Designing a nanobody against a single-stranded DNA-binding protein

The target is the single-stranded DNA-binding protein of Thermospira aquatica: MSKSVNVVVVEGGVVREPQIRYTSEGSAYTRFAIAHTAFSQKQAEKKETSYFEVTAWGKIAEICAAYLKKGRRIIVSGKLHKSRWEDPTGQKHAKVTITANDVKFMPPSKQKKNS

The starting binder is a nanobody (VHH): QVQLVESGGGLVQAGGSLRLSCAASGSISGYDIVGWYRQAPGKQREVVATSFSNGITGYADSVKGRFTISRDNDKNTVDLQMNNLKPEDTADYYCRAYNVFSLSSDEDYWGQGTQVTVSS

Residues are numbered sequentially along each chain, not by an antibody scheme. The site on the target has two parts: a stretch of loop and strand from Glu17 to Tyr29, and a helix from Lys59 to Tyr67 with the loop that follows it. The binder's CDR2 and nearby framework lie along the strand around target Tyr22, with CDR2 also reaching the helix, while CDR1 and CDR3 meet the helix. All structures and mutational effects here are computed, inferred from how a model rates the interface rather than measured. Each trial mutates the baseline, the best binder so far, and is compared with it.

Trial 1, Gly58→Arg, is predicted to weaken binding greatly. The binder's Gly58, in CDR2, only grazes target Ile20 and Tyr22, and with arginine there the model cannot place the binder with confidence. Glycine has no side chain, so its few contacts may conceal a tight fit. A positive charge near target Arg21 could add to the difficulty.

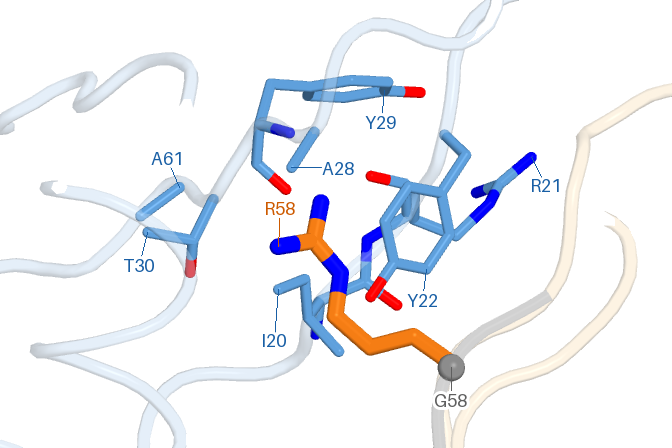
Gly58→Arg laid onto the baseline pose near target Ile20, Arg21 and Tyr22, with the old residue in gray, the new in orange and the target's residues in blue. The close-ups each come from a single predicted structure, whose polar contacts are dashed; some don't hold up in repeat predictions, and the text doesn't count them.

In trial 2, Thr50→Val comes out behind in the prediction. The CDR2 threonine both packs against target Tyr22 and hydrogen-bonds to it, whereas the variant has no reliable pose. Valine is nearly the same shape but has a methyl in place of the hydroxyl, which suggests that the hydrogen bond matters.

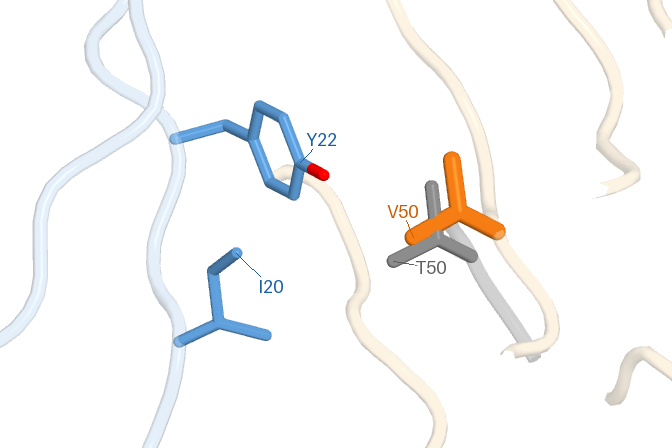
Thr50→Val beside target Ile20 and Tyr22.

Trial 3 tries Gly58→Tyr, and the predicted effect is strongly negative. The light touch on target Ile20 and Tyr22 again gives way to an uncertain pose. Since an uncharged ring fares as poorly as arginine, bulk is the likelier common cause, although a need for glycine's backbone flexibility would also fit.

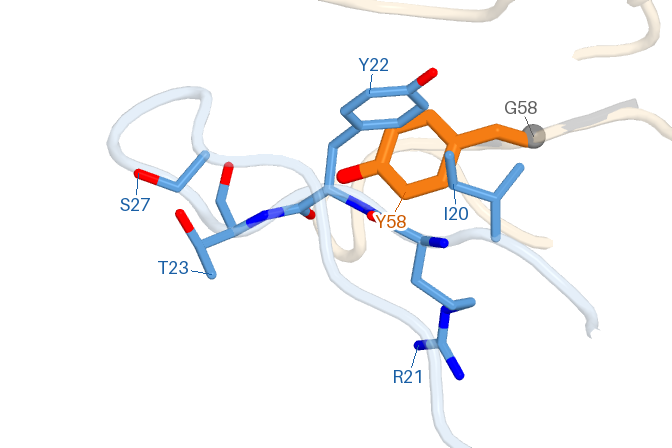
Gly58→Tyr laid onto the baseline pose near target Ile20, Arg21, Tyr22 and Thr23.

Trial 4, Phe52→Gln + Gly58→Tyr, is predicted to be very damaging. The binder's Phe52, in CDR2, bridges the two parts of the site, resting on target Ile20, Glu62, Ala65 and Ala66. Polar glutamine seems a poor match for that mostly nonpolar patch, and no dependable pose emerges. But Gly58→Tyr does as much alone, so the glutamine's own effect is unknown.

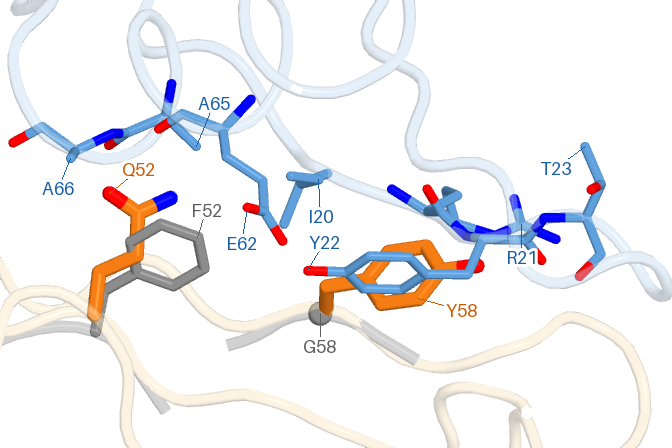
Phe52→Gln + Gly58→Tyr laid onto the baseline pose near target Ile20, Tyr22, Ala65 and Ala66.

With Asp32→Met + Phe52→Tyr, trial 5 falls far behind in the prediction. The model finds no convincing pose. Methionine cannot reproduce the side-chain hydrogen bonding of CDR1's Asp32, which bonds to target Tyr67, and tyrosine brings a hydroxyl to the patch where the phenylalanine packs. Either change could be responsible.

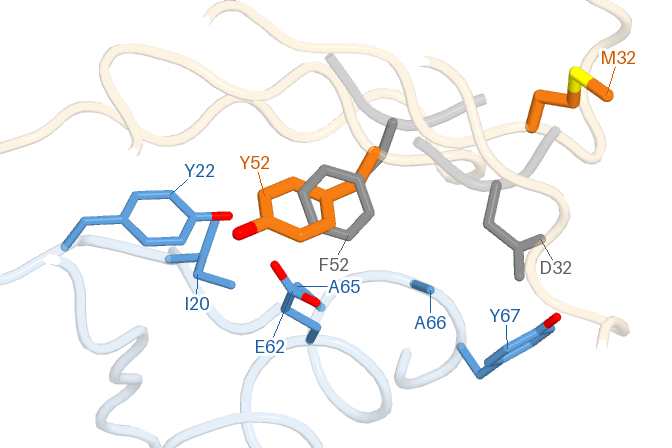
Asp32→Met + Phe52→Tyr laid onto the baseline pose near target Ile20, Ala65, Ala66 and Tyr67.

Trial 6, Tyr59→Asp, is predicted to strengthen binding. This CDR2 position hydrogen-bonds to target Tyr22 backbone to backbone, and the bond survives the change of side chain. The binder's Asp61 also gains packing against target Thr23. A plausible further benefit is the negative charge now placed near target Arg21. This design becomes the baseline.

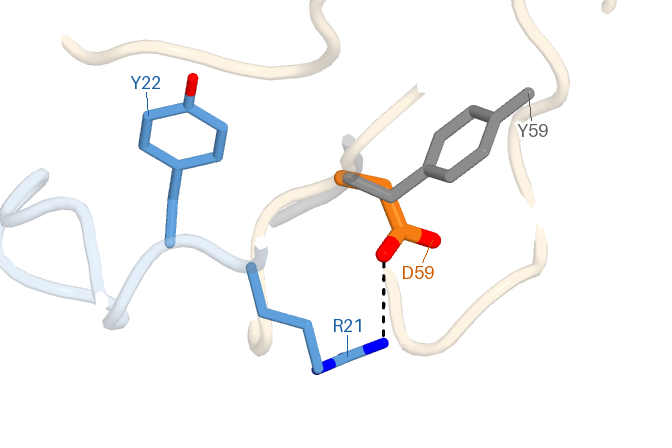
Tyr59→Asp beside target Arg21 and Tyr22.

For trial 7, Ile56→Arg + Phe101→Leu, the predicted effect is positive. In CDR2, Ile56 packs only against target Ala65. Arginine keeps that contact, extends to target Glu17 and Pro18, forms a salt bridge with Glu17, and hydrogen-bonds to the target backbone at Ala65 and Leu68. Backbone carbonyls left free at the end of a helix are good partners for its positive tip. In CDR3, leucine packs against target Ile63 and Tyr67 just as phenylalanine does, while the binder's Phe52 loses touch with target Glu62. The contacts point to the arginine, but neither mutation is tested alone. Both enter the baseline.

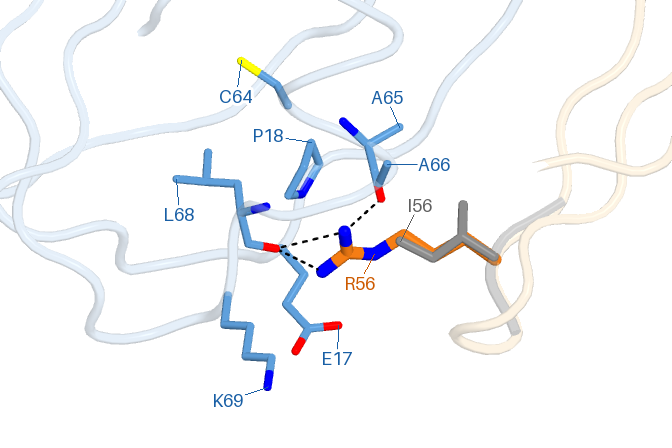
Ile56→Arg among target Glu17, Pro18, Ala65 and Leu68.

Trial 8, Ile33→Leu + Phe52→Tyr, is predicted to weaken binding severely. In the baseline, CDR1's Ile33 leans on target Glu62, and the binder's Phe52 covers target Ile20, Ala65 and Ala66. The variant cannot be placed reliably. Tyrosine at 52 is shared with trial 5, which casts suspicion on its hydroxyl, though each time a second mutation could be to blame.

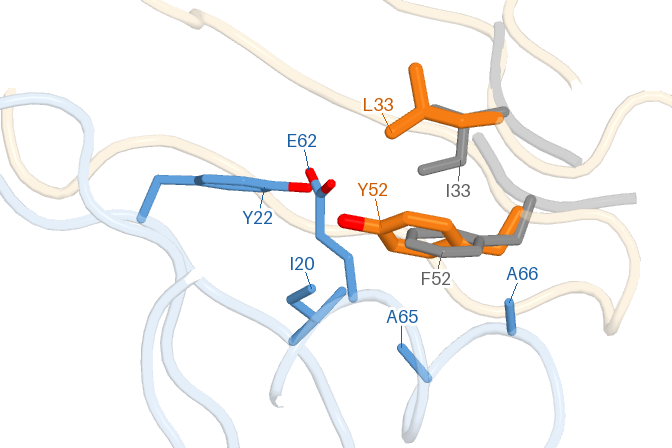
Ile33→Leu + Phe52→Tyr laid onto the baseline pose near target Ile20, Glu62, Ala65 and Ala66.

In trial 9, Ile33→Val comes out ahead in the prediction. The shorter side chain gives up its packing against target Glu62 and has no lasting target contact, while the binder's Val100 gains a contact with target Ala66. Trimming a methyl group may let CDR3 settle more closely on the helix. Val33 is carried into the baseline.

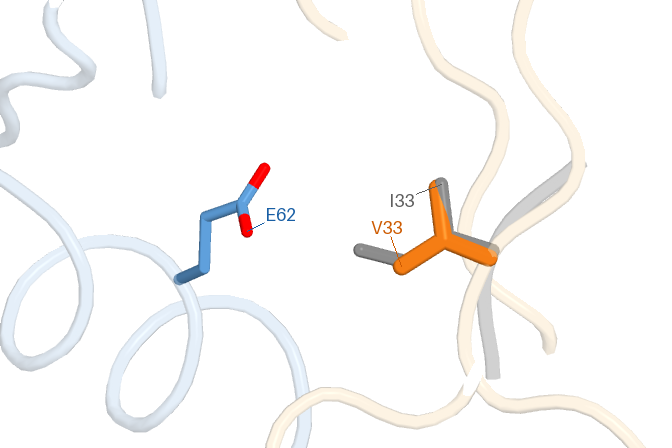
Ile33→Val beside target Glu62.

Trial 10, Leu103→Ile, is predicted to be neutral. This CDR3 leucine only brushes target Lys59, and isoleucine makes no persistent contact. The binder's Arg56 picks up a hydrogen bond to the backbone of target Cys64, without an evident benefit. The baseline stands.

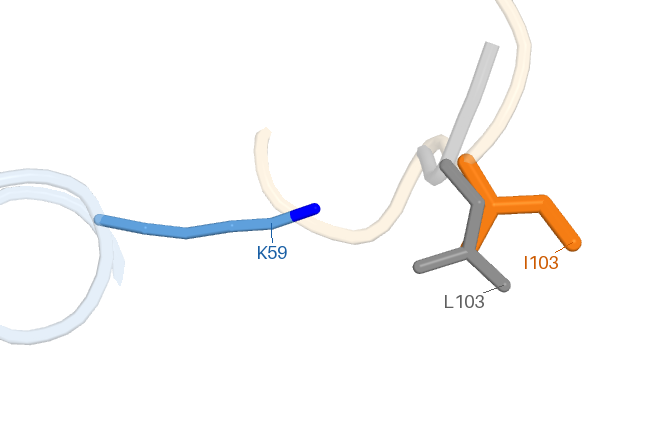
Leu103→Ile near target Lys59.

Trial 11 makes Phe52→Leu, which is predicted to weaken binding. Where the ring spans target Ile20, Ala65 and Ala66, leucine reaches only Ala65. The binder's Val100 also loses target Ala66 and Tyr67, although its Arg56 gains packing against target Glu17. Being hydrophobic is apparently not enough at position 52: the broad ring seems needed to cover the patch.

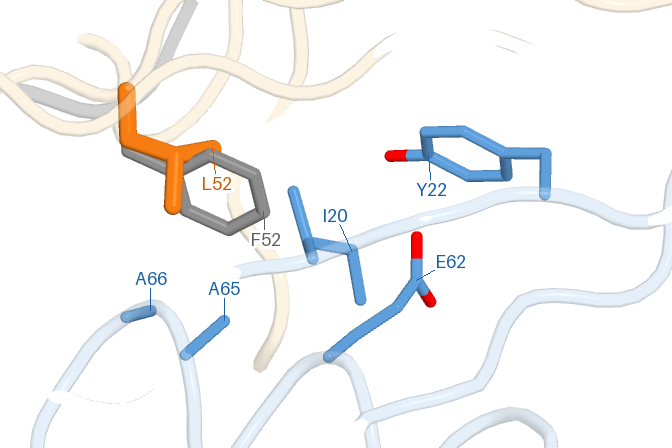
Phe52→Leu among target Ile20, Ala65 and Ala66.

Ser53→Arg, in trial 12, leaves predicted binding about the same. The CDR2 serine has no regular partner on the target, and arginine just skims target Tyr67. There appears to be room for a long side chain but little for it to grip, and the mutation is not kept.

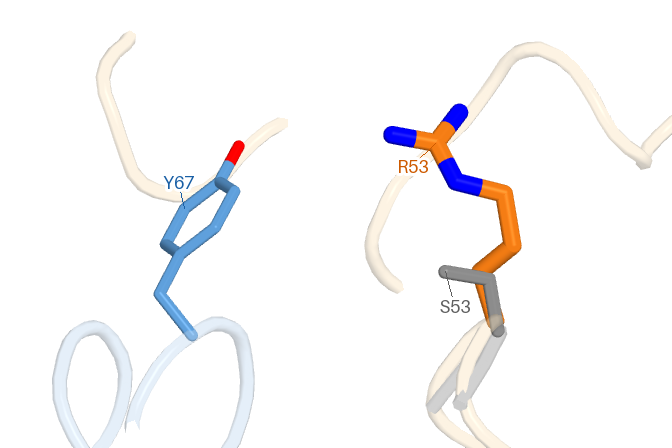
Ser53→Arg near target Tyr67.

Trial 13, Phe52→Asp, has a large negative predicted effect. The packing on target Ile20, Ala65 and Ala66 is replaced by a pose too uncertain to read. Aspartate covers even less surface than leucine and puts a negative charge on a nonpolar patch close to target Glu62, which probably explains the heavier penalty.

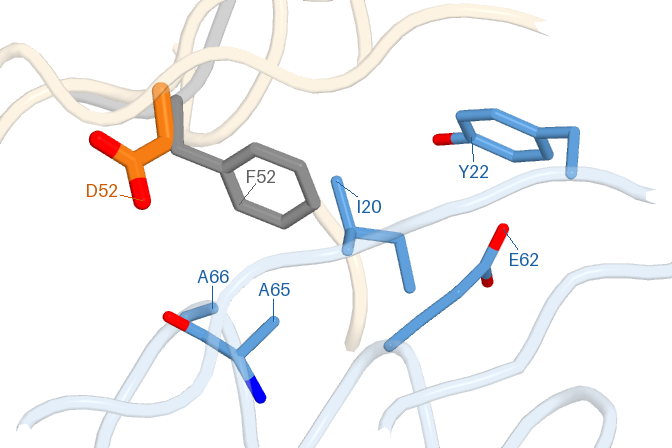
Phe52→Asp among target Ile20, Glu62, Ala65 and Ala66.

In trial 14, Leu103→Phe is predicted to be tolerated, with no gain. Old and new side chains alike make only glancing contact with target Lys59. Together with trial 10, this suggests that position 103 lies at the rim of the interface. Leucine stays.

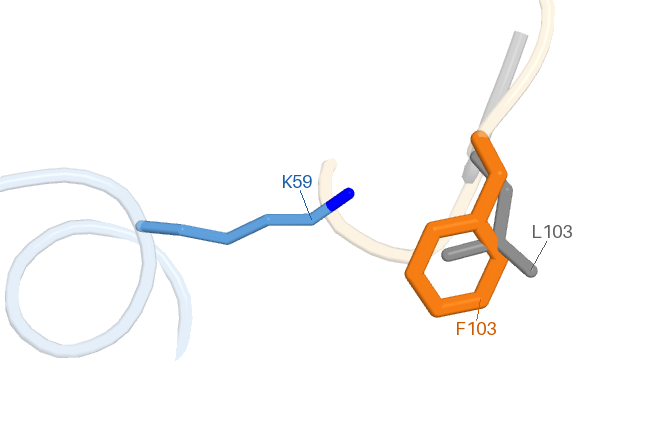
Leu103→Phe near target Lys59.

Trial 15, Leu101→Glu, is predicted to be highly damaging. The binder's leucine packs against target Ile63 and Tyr67, while glutamate holds no stable contact, probably because its charge is better off in water than on that hydrophobic surface. The losses extend across the site. The salt bridges that the baseline's Asp59 and Asp61 by now make with target Arg21 disappear, as does Asp61's packing against target Tyr29.

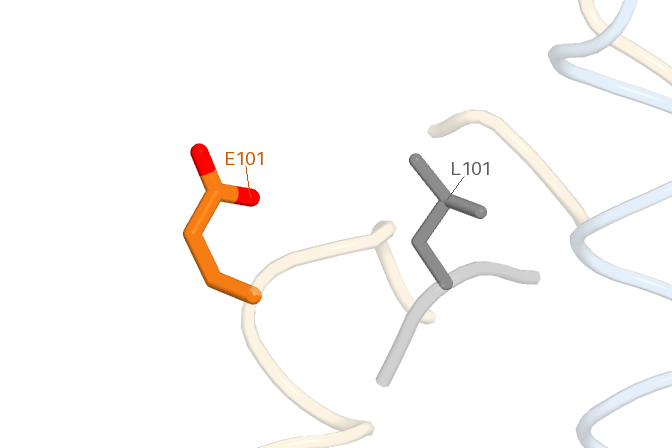
Leu101→Glu with the baseline binder laid onto the new pose, and no target residue close enough to be drawn.

Trial 16, Ser102→Thr, comes out level in the prediction. The backbone of this CDR3 serine hydrogen-bonds to target Lys59, which threonine barely reaches. The binder's Lys64 also comes to rest against target Arg21, bringing like charges together. These contacts look less favorable and do not explain the even result. The baseline is unchanged.

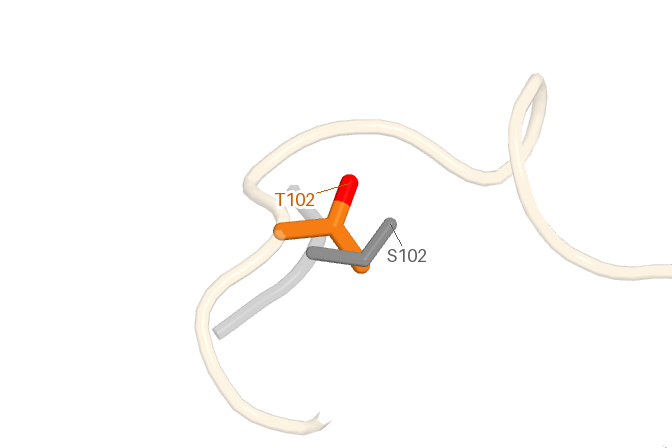
Ser102→Thr, with no target residue close enough to be drawn.

For trial 17, Gly30→Ser + Ser53→Arg, the predicted effect is negligible. Position 30, in the binder's CDR1, makes no sustained target contact with either residue, and the arginine again only grazes target Tyr67. The binder's Asp61 loses its packing against target Tyr29 at no apparent cost. Neither mutation is adopted.

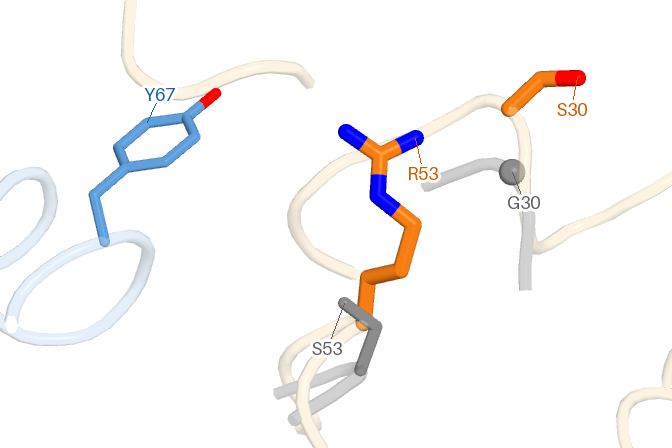
Gly30→Ser + Ser53→Arg, with target Tyr67 nearby.

Trial 18, Val100→Phe + Leu101→Ile, comes out far behind in the prediction. In CDR3, valine sits against target Glu62, Ile63, Ala66 and Tyr67. Phenylalanine touches all of these and target Lys59 too, but the isoleucine next door loses leucine's hold on target Ile63 and Tyr67, and the binder's Asp61 slips off target Tyr29. The larger ring may lift its neighbor away, or isoleucine's branching may fit poorly; this pair cannot distinguish the two.

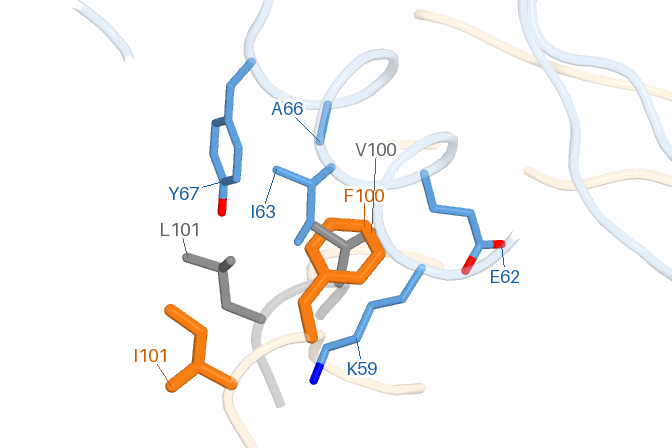
Val100→Phe + Leu101→Ile against target Lys59, Glu62, Ile63, Ala66 and Tyr67.

Trial 19, Val100→Arg, is predicted to weaken binding sharply. Valine's close packing on the target helix is replaced by an unreliable pose. Although target Glu62 offers an opposite charge, the spot seems to suit a compact nonpolar group, a reading that also fits the phenylalanine result.

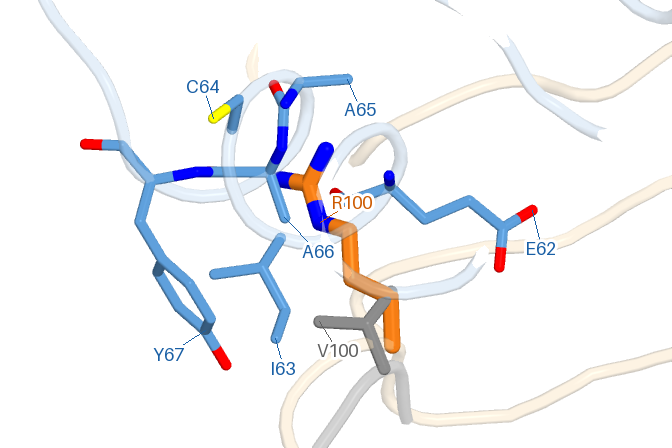
Val100→Arg laid onto the baseline pose near target Glu62, Ile63, Ala66 and Tyr67.

The best design overall is the one from trial 9, carrying Ile33→Val + Ile56→Arg + Tyr59→Asp + Phe101→Leu: QVQLVESGGGLVQAGGSLRLSCAASGSISGYDVVGWYRQAPGKQREVVATSFSNGRTGDADSVKGRFTISRDNDKNTVDLQMNNLKPEDTADYYCRAYNVLSLSSDEDYWGQGTQVTVSS

It comes out far ahead of the starting nanobody in the prediction, though its modelled interface is only moderately confident.

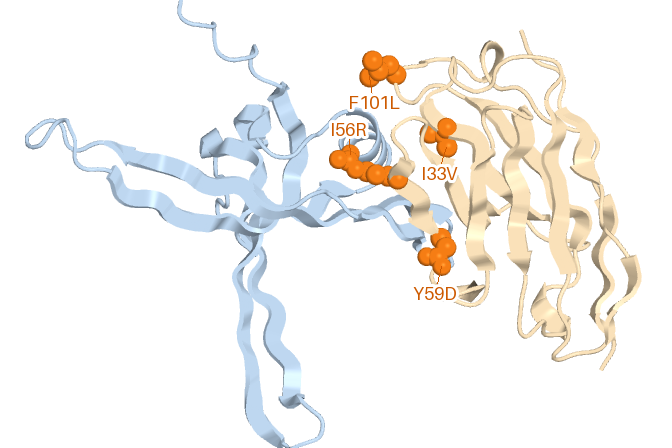
The whole final complex, with the target in pale blue, the binder in pale orange and the side chains that differ from the start as orange spheres.

For this target, the predictions favor a binder with well-fitted hydrophobic side chains on the helix. That means phenylalanine at binder position 52, spanning target Ile20, Ala65 and Ala66, compact valine at 100, and a nonpolar residue such as leucine at 101 against target Ile63 and Tyr67. Behind these, valine is preferred to isoleucine at 33. Along the strand they favor the hydroxyl of binder Thr50 toward target Tyr22, and aspartate at 59, which joins the binder's Asp61 in pairing with target Arg21. Arginine at 56 appears well suited to target Glu17 and the end of the helix, though it is only tested alongside Leu101.

The binder's Asp32, Val47, Asn54 and Tyr98 also contact the target, but none is varied alone. Binder positions 30, 53, 102 and 103 accept the changes tried without gaining from them. The predictions argue against bulk in place of Gly58, against losing the hydroxyl at 50 or the ring at 52, and against putting a charge on the hydrophobic contacts at 52, 100 and 101.